# Side-chain replacements in an antibody Fv against an Ignisphaera DUF371 protein

The target is a DUF371 domain-containing protein from Ignisphaera, or possibly one domain of it. Its site combines a largely hydrophobic strand surface with the amino terminus and neighbouring helices that carry charged residues.

Target sequence: MVIISKEYLEARGHPMIRALHTTTFEITKDSDIGPRGDCIIGVKLDRGVGELDEKFKNILRKDFSIVLIALYTEDNIGDIVIATGSSKLLLSDNRRIVVRKSSFIGPETLAIRANKAARDINREFIKRIQDTSIKIYIELYAIDLEDSINPRLNMLLKLM

Starting antibody Fv: VH: QVQLVESGGGVVQPGRSLRLSCAASGFTSDLDDDHWVRQAPGKGLEWVAVIFQILDLIRYADSVRGRFTISRDNSKNTLFLQVTSLRAEDTAVYYCAKEVMRGGELYQYWGQGTPVTVSS VL: DIQMTQSPSTLSASVGDRVTITCRASQSIYKELAWYQQKPGKAPKLLIYKASSLASGVPSRFSGSGSGTEFTLTISSLQPDDFATYYCQQQDYSYTFGQGTKVDIK

In silico complex, binder last:
């Protein structure tokens, strides 16, 4: 049985977005980006990872869960990231969302074993969001695969 | 101006098949969840099936699992329901419904329904 | 499957009345509940999603509350346009509807 929960979030672009970090990306409630912000791909985030709905968080705390992350602008320039959940996720930070290629988990970590970090995100999208007036739409899909084996989903996860 | 139009209903004998269609117009996005919902005469609403925008994942109600197949052709904005091994209890008006996120707002659209009658 | 039970099955009310309809799920569905209005011969119309979020274009006299297994739709001041049948729907995993509540003119 496949269980799905959706989250819809918004953030803004920023001229200092570089998106060069090789192992993570981050979206933050902060309005500015410091010199060490190579992972940041959005600012003025409306809700941090700890503020997501309980159904969504409960799905991600399962070891056979995945999250699909759609990032796009009003003119439909964007990217899709796939990552996995974990029973060890904290999902407790109220200011940030962080996605990691590694399996490291902090309070801000949404998902691990991602197929994309900041530098892997579509560069047309990154260039488009280098402006504070640009709204970034963020759609998150938490999918529990444990009791419902979908061969296409399993194959996609292996090809990442 | 958004519109959903169902078609393909009719009167059929038990054990037979129909293909229901739902043509969508006026939509600007392919990122939609599509549903079939039915209502037997004088009865309440019964959810039948969904095809999610994400990976075209599909779910069926237990009452139709194994007999009905939902699909869609996004290039033509058309949703389908193949209904097979029909029984008298499948007699209903069949609605399609589309759920759309647009500009951070949730919208839901419904067709007017297509009747299916299963009788000997 | 998650069973959804509405109460009452029918009620009679006058214009201006405060109307309350309840919906009970057989197991926790978090906030994954929608409310619909349906008039005879018409398709359903979404009123509330995620238990308490008002759908676009729906008058503010409609409100929803609850989480877990108990949910309530409230119409603060019933209008002539509100005489209809109301359904709850869980949206947690199988989109099950309640049996409906018919709101009739008193």
């Amino acid at each position: 049985m496949v269980i799905i929960s959706k989250e819809y979030l918004e953030a803004r672009g920023h001229p200092m977005i570089r998106a060069l970090h090789t192992t993570t990306f981050e979206i933050t409630k902060d309005s500015d980006i410091g010199p060490r912000g190579d992972c940041i791909i959005g600012v003025k985030l409306d809700r941090g990872v700890g503020e997501l709905d309980e159904k969504f968080k409960n799905i991600l705390r399962k070891d056979f869960s995945i999250v699909l992350i759609a990032l796009y602008t009003e003119d439909n320039i964007g990217d899709i990231v796939i990552a996995t959940g974990s029973s060890k996720l904290l999902l407790s930070d109220n200011r940030r969302i962080v996605v990691r290629k590694s399996s490291f988990i902090g309070p801000e970590t949404l998902a691990i074993r991602a197929n994309k970090a900041a530098r892997d995100i579509n560069r047309e999208f990154i260039k488009r969001i280098q402006d504070t007036s640009i709204k970034i739409y963020i759609e998150l899909y938490a999918i529990d695969l444990e009791d419902s084996i979908n061969p296409r989903l399993n194959m996609l996860l292996k090809l990442m | 101006q958004v519109q959903l139009v169902e078609s393909g209903g009719g009167v059929v004998q038990p054990g037979r098949s129909l293909r229901l269609s739902c043509a969508a117009s006026g939509f600007t996005s392919d990122l939609d969840d599509d549903h079939w919902v039915r209502q037997a005469p004088g009865k309440g609403l019964e959810w039948v099936a969904v095809i999610f925008q994400i990976l075209d994942l599909i779910r069926y109600a237990d009452s139709v699992r194994g007999r009905f197949t939902i699909s869609r052709d996004n290039s033509k904005n058309t949703l389908f329901l193949q209904v097979t091994s029909l029984r008298a209890e499948d007699t209903a008006v069949y609605y399609c419904a589309k759920e759309v996120m647009r500009g951070g707002e949730l919208y839901q659209y419904w067709g007017q329904g297509t009747p299916v009658t299963v009788s000997s | 499957d998650i069973q959804m039970t509405q109460s009452p099955s029918t009620l009679s009310a006058s214009v201006g009345d405060r109307v309350t309809i309840t919906c009970r799920a057989s197991q926790s569905i978090y906030k994954e509940l929608a409310w619909y209005q349906q008039k005879p011969g018409k398709a359903p119309k979404l009123l509330i999603y995620k238990a308490s979020s008002l759908a676009s274009g729906v008058p503010s006299r409609f409100s929803g509350s609850g989480s877990g297994t108990e949910f309530t739709l409230t119409i603060s001041s019933l209008q002539p346009d509100d005489f209809a049948t109301y359904y709850c729907q869980q949206q947690d995993y199988s989109y099950t509807f309640g049996q409906g509540t018919k709101v009739d003119i008193k």

Numbering is sequential along each chain rather than following an antibody scheme. All structures and outcomes described here are computational predictions about the binding interface, and none has been measured.

Initially, CDR-H2 lies against hydrophobic target residues including Ile4, Leu68 and Ile143, while the light chain meets target Asp53, Glu54, Lys55 and Asn58. Each mutant is made from, and compared with, the baseline, meaning the best design so far.

## Heavy-chain Leu31Phe and Gly103Arg

Heavy-chain Leu31 in CDR-H1 has no steady target contact, and Gly103 in CDR-H3 only grazes target Glu10 and Tyr137. The double replacement is predicted to be beneficial and becomes the baseline.

Arg103 lies against target Glu74 and Tyr137 and hydrogen bonds to the Glu74 backbone. Phe31 finds no steady partner, and heavy-chain Gln53 loses its contacts with target Tyr141. Arginine's reach plausibly explains the gain, although neither replacement is tested alone.

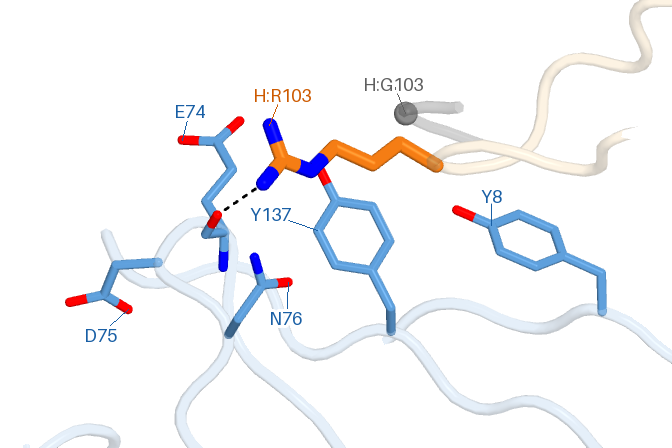
Heavy-chain Gly103Arg, with the old residue gray, the new one orange and target residues including Glu74 and Tyr137 blue. Here and below, any dashes link polar atoms that lie close in one sampled model; the text goes by what most predictions agree on, which may be fewer bonds.

## Heavy-chain Ile54Val

Heavy-chain Ile54 in CDR-H2 rests on target Leu68, Tyr141 and Ile143. Shortening it to valine is predicted to be neutral, and the baseline stands. Valine keeps Leu68 and Ile143 and exchanges Tyr141 for target Ile4, apparently an even trade of hydrophobic contact.

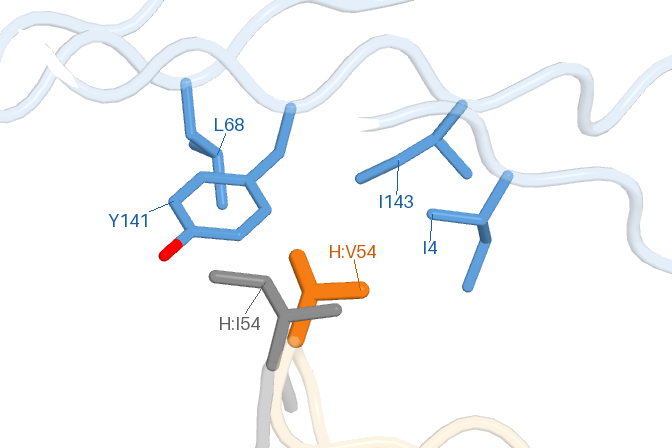
Heavy-chain Ile54Val beside target Ile4, Leu68, Tyr141 and Ile143.

## Light-chain Tyr30Thr and Glu32Tyr

In CDR-L1, light-chain Tyr30 lies across target Glu54 and Lys55 and hydrogen bonds to Asn58. Light-chain Glu32 touches target Lys55, close to the like charge of Asp53. This mutant is far less likely to bind, by the model, and is dropped.

It cannot be placed reliably on the target, so its contacts are unknown. Threonine may be too short to cover the helix, and the added tyrosine may also contribute.

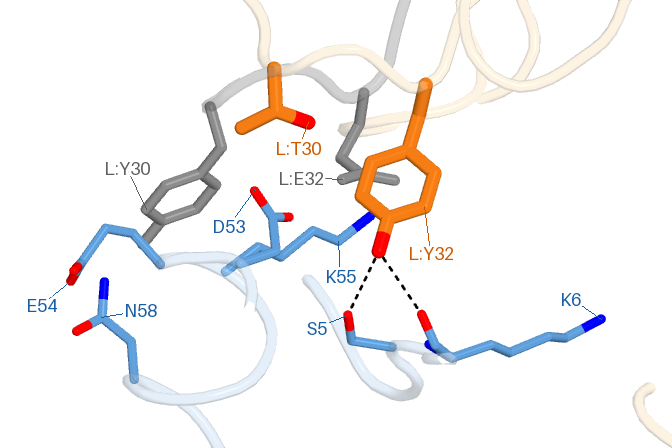
Light-chain Tyr30Thr and Glu32Tyr near target Asp53, Glu54, Lys55 and Asn58.

## Light-chain Tyr30His

Here only light-chain Tyr30, the partner of target Glu54, Lys55 and Asn58, is replaced. The predicted effect is strongly negative, and tyrosine stays. No dependable binding arrangement emerges. A smaller aromatic ring seems insufficient, suggesting that tyrosine's broad face, its hydroxyl, or both are needed.

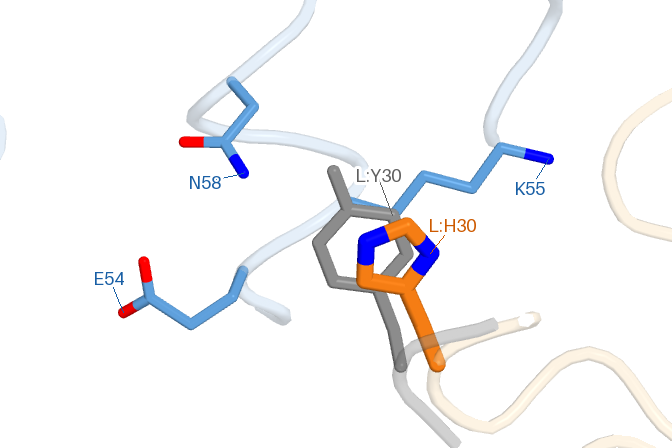
Light-chain Tyr30His with target Glu54, Lys55 and Asn58.

## Heavy-chain Phe52Met, Arg59Gln and Arg103Thr

Heavy-chain Phe52 contacts target Ile4, Arg59 hydrogen bonds to the target Val2 backbone, and Arg103 engages target Glu74 and Tyr137. The modelled interaction gets weaker, so the baseline is kept.

Met52 and Gln59 preserve their predecessors' contacts, and heavy-chain Gln53 regains its hydrogen bond to target Tyr141. Thr103 retains Tyr137 but loses Glu74. That loss is a likely cause, though the replacements are not separated.

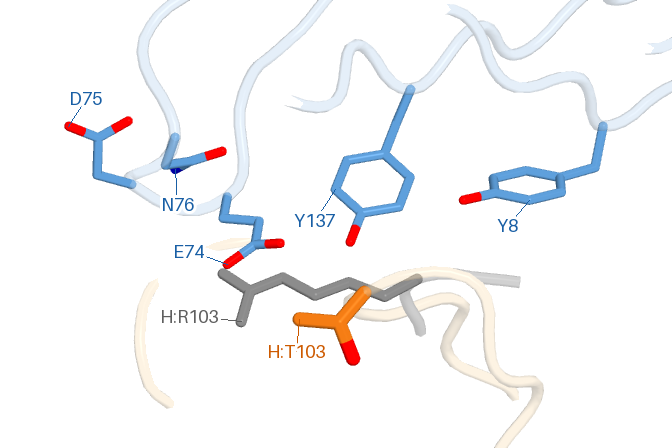
Heavy-chain Arg103Thr near target Tyr8, Glu74 and Tyr137.

## Heavy-chain Asp33Gln and Phe52Trp, light-chain Tyr30Asn

Heavy-chain Asp33 forms a salt bridge with target Lys6, heavy-chain Phe52 meets target Ile4, and light-chain Tyr30 covers the helix around target Lys55. The combination is predicted to be strongly deleterious and is discarded.

The antibody's placement is uncertain. Given the histidine result, removing Tyr30 could suffice, so little can be inferred about the heavy-chain replacements.

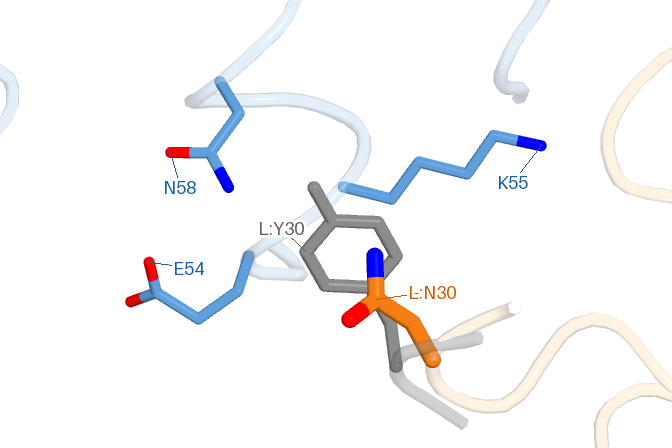
Light-chain Tyr30Asn with target Glu54, Lys55 and Asn58.

## Heavy-chain Phe52Asp, Asp56Glu and Arg103Lys

Heavy-chain Phe52 sits against target Ile4, Asp56 pairs with target Arg152, and Arg103 bonds to the target Glu74 backbone. By the model, the mutant is less likely to bind, and it is not retained.

Asp52 trades Ile4 for a salt bridge with target Lys6, and Glu56 keeps the Arg152 pairing. Lys103 touches target Glu74 and Tyr137 without the hydrogen bond. Nearby CDR-H2 contacts rearrange, and light-chain Tyr30 loses target Glu54 and Asn58. The added charge pair apparently cannot offset the lost packing and hydrogen bonds.

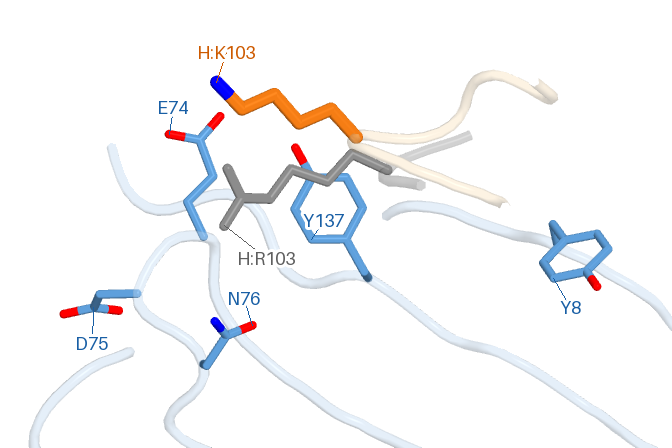
Heavy-chain Arg103Lys near target Glu74, Asp75 and Tyr137.

## Heavy-chain Leu55Trp and Leu57Asn

In CDR-H2, heavy-chain Leu55 contacts target Leu153 and Leu156, while Leu57 contacts target Val2 and Ile4. The modelled interaction gets much weaker, and both leucines stay.

No reliable complex is predicted. Tryptophan may crowd the helix, or asparagine may put a polar amide against a surface that offers few hydrogen bonds.

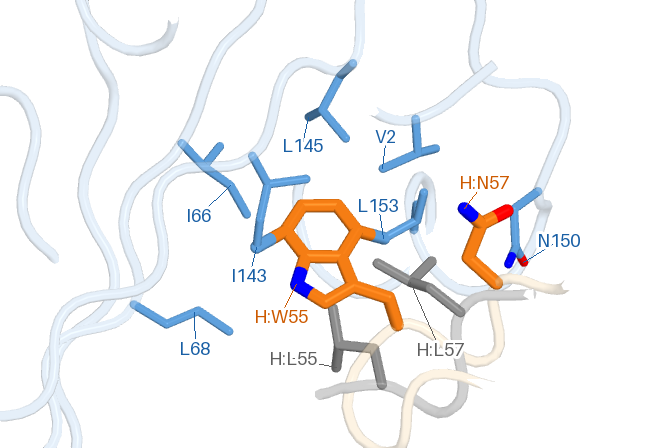
Heavy-chain Leu55Trp and Leu57Asn among target Val2, Ile143, Asn150 and Leu153.

## Light-chain Lys50Ile

Light-chain Lys50 in CDR-L2 forms a salt bridge with target Asp53. Isoleucine has a large negative predicted effect and is not adopted.

The mutant has no well-defined position on the target. The positive charge probably matters, perhaps especially because acidic light-chain Glu32 also lies near Asp53.

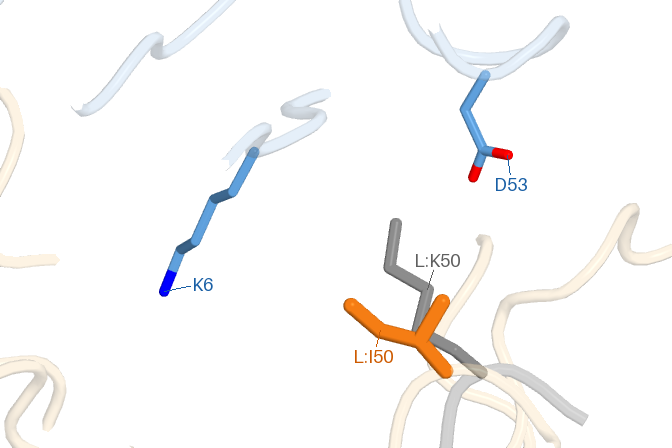
Light-chain Lys50Ile with target Lys6 and Asp53.

## Light-chain Asp92Ser

Light-chain Asp92 in CDR-L3 holds target Lys55 through packing, a salt bridge and a backbone hydrogen bond. The serine mutant is more likely to bind, by the model, and becomes the baseline.

Ser92 keeps the backbone bond and adds a side-chain hydrogen bond to Lys55. Light-chain Glu32 takes over the salt bridge and is no longer close to target Asp53. Heavy-chain Arg59 settles against target Met1 and Val2, while heavy-chain Leu55 loses target Leu153. Removing a competing acid may let Glu32 pair more favorably.

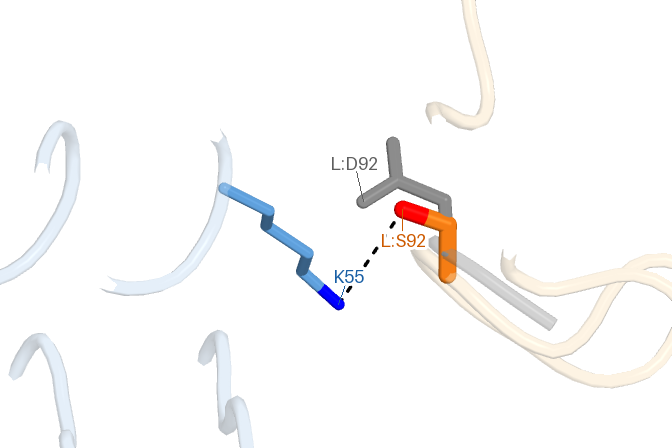
Light-chain Asp92Ser beside target Lys55.

## Heavy-chain Ile58Thr, light-chain Glu32Thr

Heavy-chain Ile58 makes no steady target contact, whereas light-chain Glu32 now forms the salt bridge with target Lys55. The pair is predicted to be strongly deleterious and is set aside.

Thr58 remains out of contact. Thr32 only brushes Lys55, light-chain Ser92 loses its side-chain bond to that lysine, and heavy-chain Arg59 loses packing against target Val2. Leaving Lys55 without its acidic partner is the likeliest cause, though an indirect effect of Thr58 is possible.

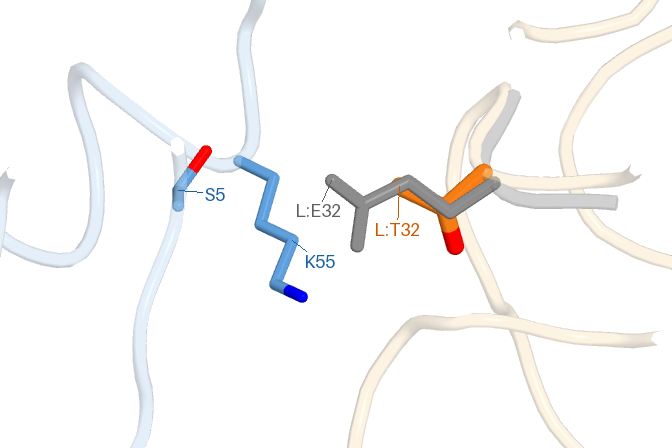
Light-chain Glu32Thr with target Ser5 and Lys55.

## Heavy-chain Asp33Ser, Ile54Val and Asp56Gln

Heavy-chain Asp33 pairs with target Lys6, Ile54 covers target Leu68, Tyr141 and Ile143, and Asp56 only skims target Arg152 in this baseline. The predicted effect is neutral, and nothing is carried forward.

Ser33 scarcely reaches Lys6, Val54 loses Tyr141, and Gln56 has no steady partner. Heavy-chain Arg59 also loses its bond to target Val2. However, heavy-chain Phe31 now meets target Ala70, Ile80 and Tyr141, and this hydrophobic contact may compensate.

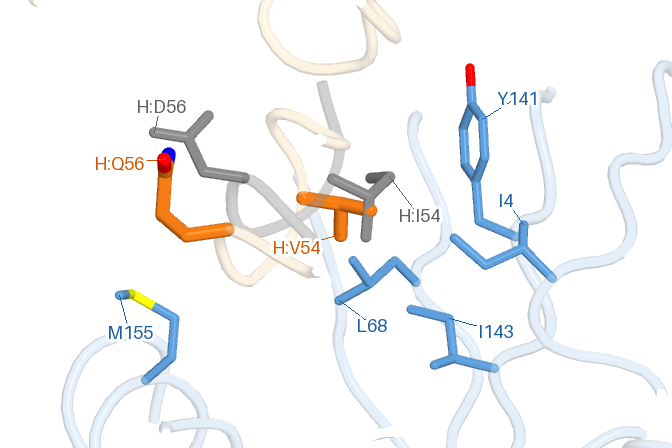
Heavy-chain Ile54Val and Asp56Gln near target Leu68, Tyr141, Ile143 and Met155.

## Light-chain Lys31Ser

Light-chain Lys31 lies between two interface residues but has no steady target contact. The modelled interaction is essentially unchanged, so the baseline remains. Serine also makes no lasting contact, which probably explains the tolerance, and packing elsewhere changes little.

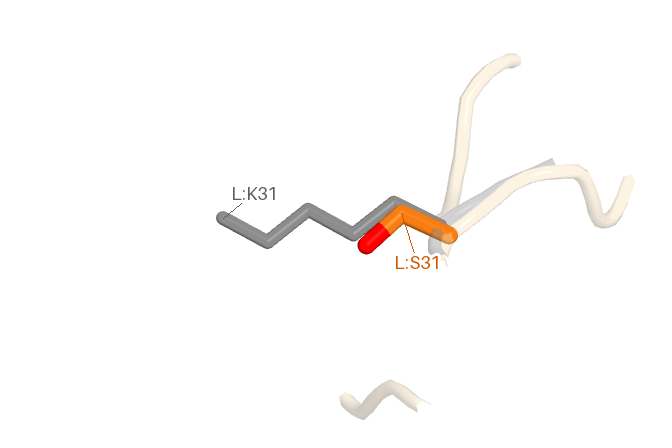
Light-chain Lys31Ser, with no target residue close enough to draw.

## Heavy-chain Leu57Phe and Arg103Asp, light-chain Ser92Glu

In this baseline, heavy-chain Leu57 touches target Ile4, heavy-chain Arg103 touches target Tyr137, and light-chain Ser92 hydrogen bonds to target Lys55. The mutant is far less likely to bind, by the model, and is dropped.

No trustworthy arrangement is available to explain this. Asp103 could be repelled by target Glu74 and Asp75, Glu92 could restore competition for Lys55, and Phe57 could be too bulky.

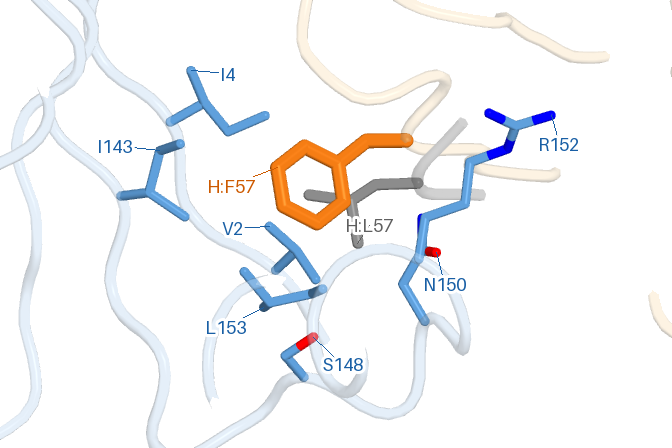
Heavy-chain Leu57Phe near target Val2, Ile4, Asn150 and Leu153.

## Heavy-chain Asp30Phe, Phe52Trp and Ile54Pro

Heavy-chain Asp30 in CDR-H1 has no steady partner, Phe52 contacts target Ile4, and Ile54 covers target Leu68, Tyr141 and Ile143. The modelled interaction gets stronger, and this mutant becomes the baseline.

Phe30 lies on target Leu68 and Ile80, Trp52 keeps Ile4, and Pro54 only grazes target Leu156. Heavy-chain Phe31 gains Leu68 and Tyr141, and heavy-chain Glu99 pairs with target Lys6. Light-chain Ser92 loses its side-chain hydrogen bond, and heavy-chain Arg59 its packing against target Val2. Proline may vacate the hydrophobic patch for the CDR-H1 rings, but no replacement can be credited alone.

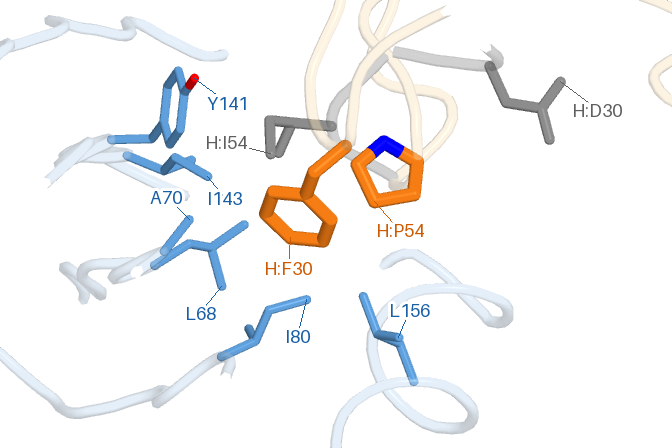
Heavy-chain Asp30Phe and Ile54Pro with target Leu68, Ile80, Tyr141 and Leu156.

## Heavy-chain Asp33Ile, light-chain Ser92Ile

Heavy-chain Asp33 pairs with target Lys6, and the backbone of light-chain Ser92 bonds to target Lys55. The predicted effect is strongly negative, and the baseline is kept.

Ile33 only brushes target Lys6 and Tyr141, while Ile92 meets target Ile3 and forms a backbone hydrogen bond with Ile4. The antibody shifts, gaining CDR-H1 contacts but losing contacts with target Val2 and Glu54. Branched hydrophobic groups beside the two lysines may force this less favorable placement.

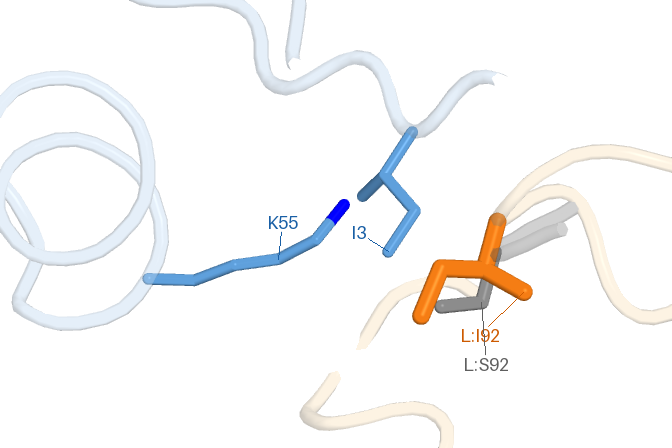
Light-chain Ser92Ile near target Ile3 and Lys55, with the old antibody laid onto the new pose.

## The resulting design and what the target favors

The best design carries heavy-chain Asp30Phe, Leu31Phe, Phe52Trp, Ile54Pro and Gly103Arg with light-chain Asp92Ser. By the model, it is far more likely to bind than the starting Fv, and its interface is confidently predicted.

Final antibody Fv: VH: QVQLVESGGGVVQPGRSLRLSCAASGFTSFFDDDHWVRQAPGKGLEWVAVIWQPLDLIRYADSVRGRFTISRDNSKNTLFLQVTSLRAEDTAVYYCAKEVMRRGELYQYWGQGTPVTVSS VL: DIQMTQSPSTLSASVGDRVTITCRASQSIYKELAWYQQKPGKAPKLLIYKASSLASGVPSRFSGSGSGTEFTLTISSLQPDDFATYYCQQQSYSYTFGQGTKVDIK

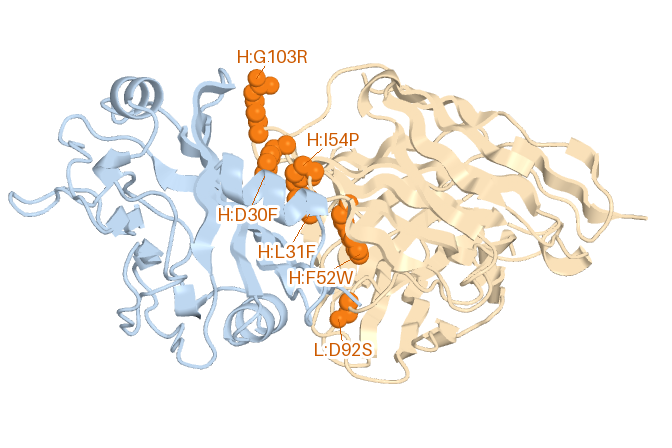
The whole final complex, with the target pale blue, the antibody pale orange and side chains that differ from the start as orange spheres.

On the heavy chain, the predictions favor hydrophobic coverage: aromatic rings at 30 and 31 over target Leu68, Ile80 and Tyr141, an aromatic residue at 52 against target Ile4, and leucines at 55 and 57. Around these, they favor arginine at 103 reaching target Glu74 and Tyr137, and acids at 33 and 99 near target Lys6, although serine at 33 is tolerated in one combination. Most of this evidence comes from grouped replacements.

On the light chain, single replacements support tyrosine at 30 against the target helix, lysine at 50 opposite target Asp53, and a small polar serine at 92. Glutamate at 32 appears to be the preferred partner for target Lys55.

The predictions argue against shrinking light-chain Tyr30 or removing the charge of light-chain Lys50. Less directly, they disfavor neutralizing light-chain Glu32, enlarging light-chain Ser92, putting bulky or polar groups at the CDR-H2 leucines, and placing short or acidic side chains at heavy-chain 103.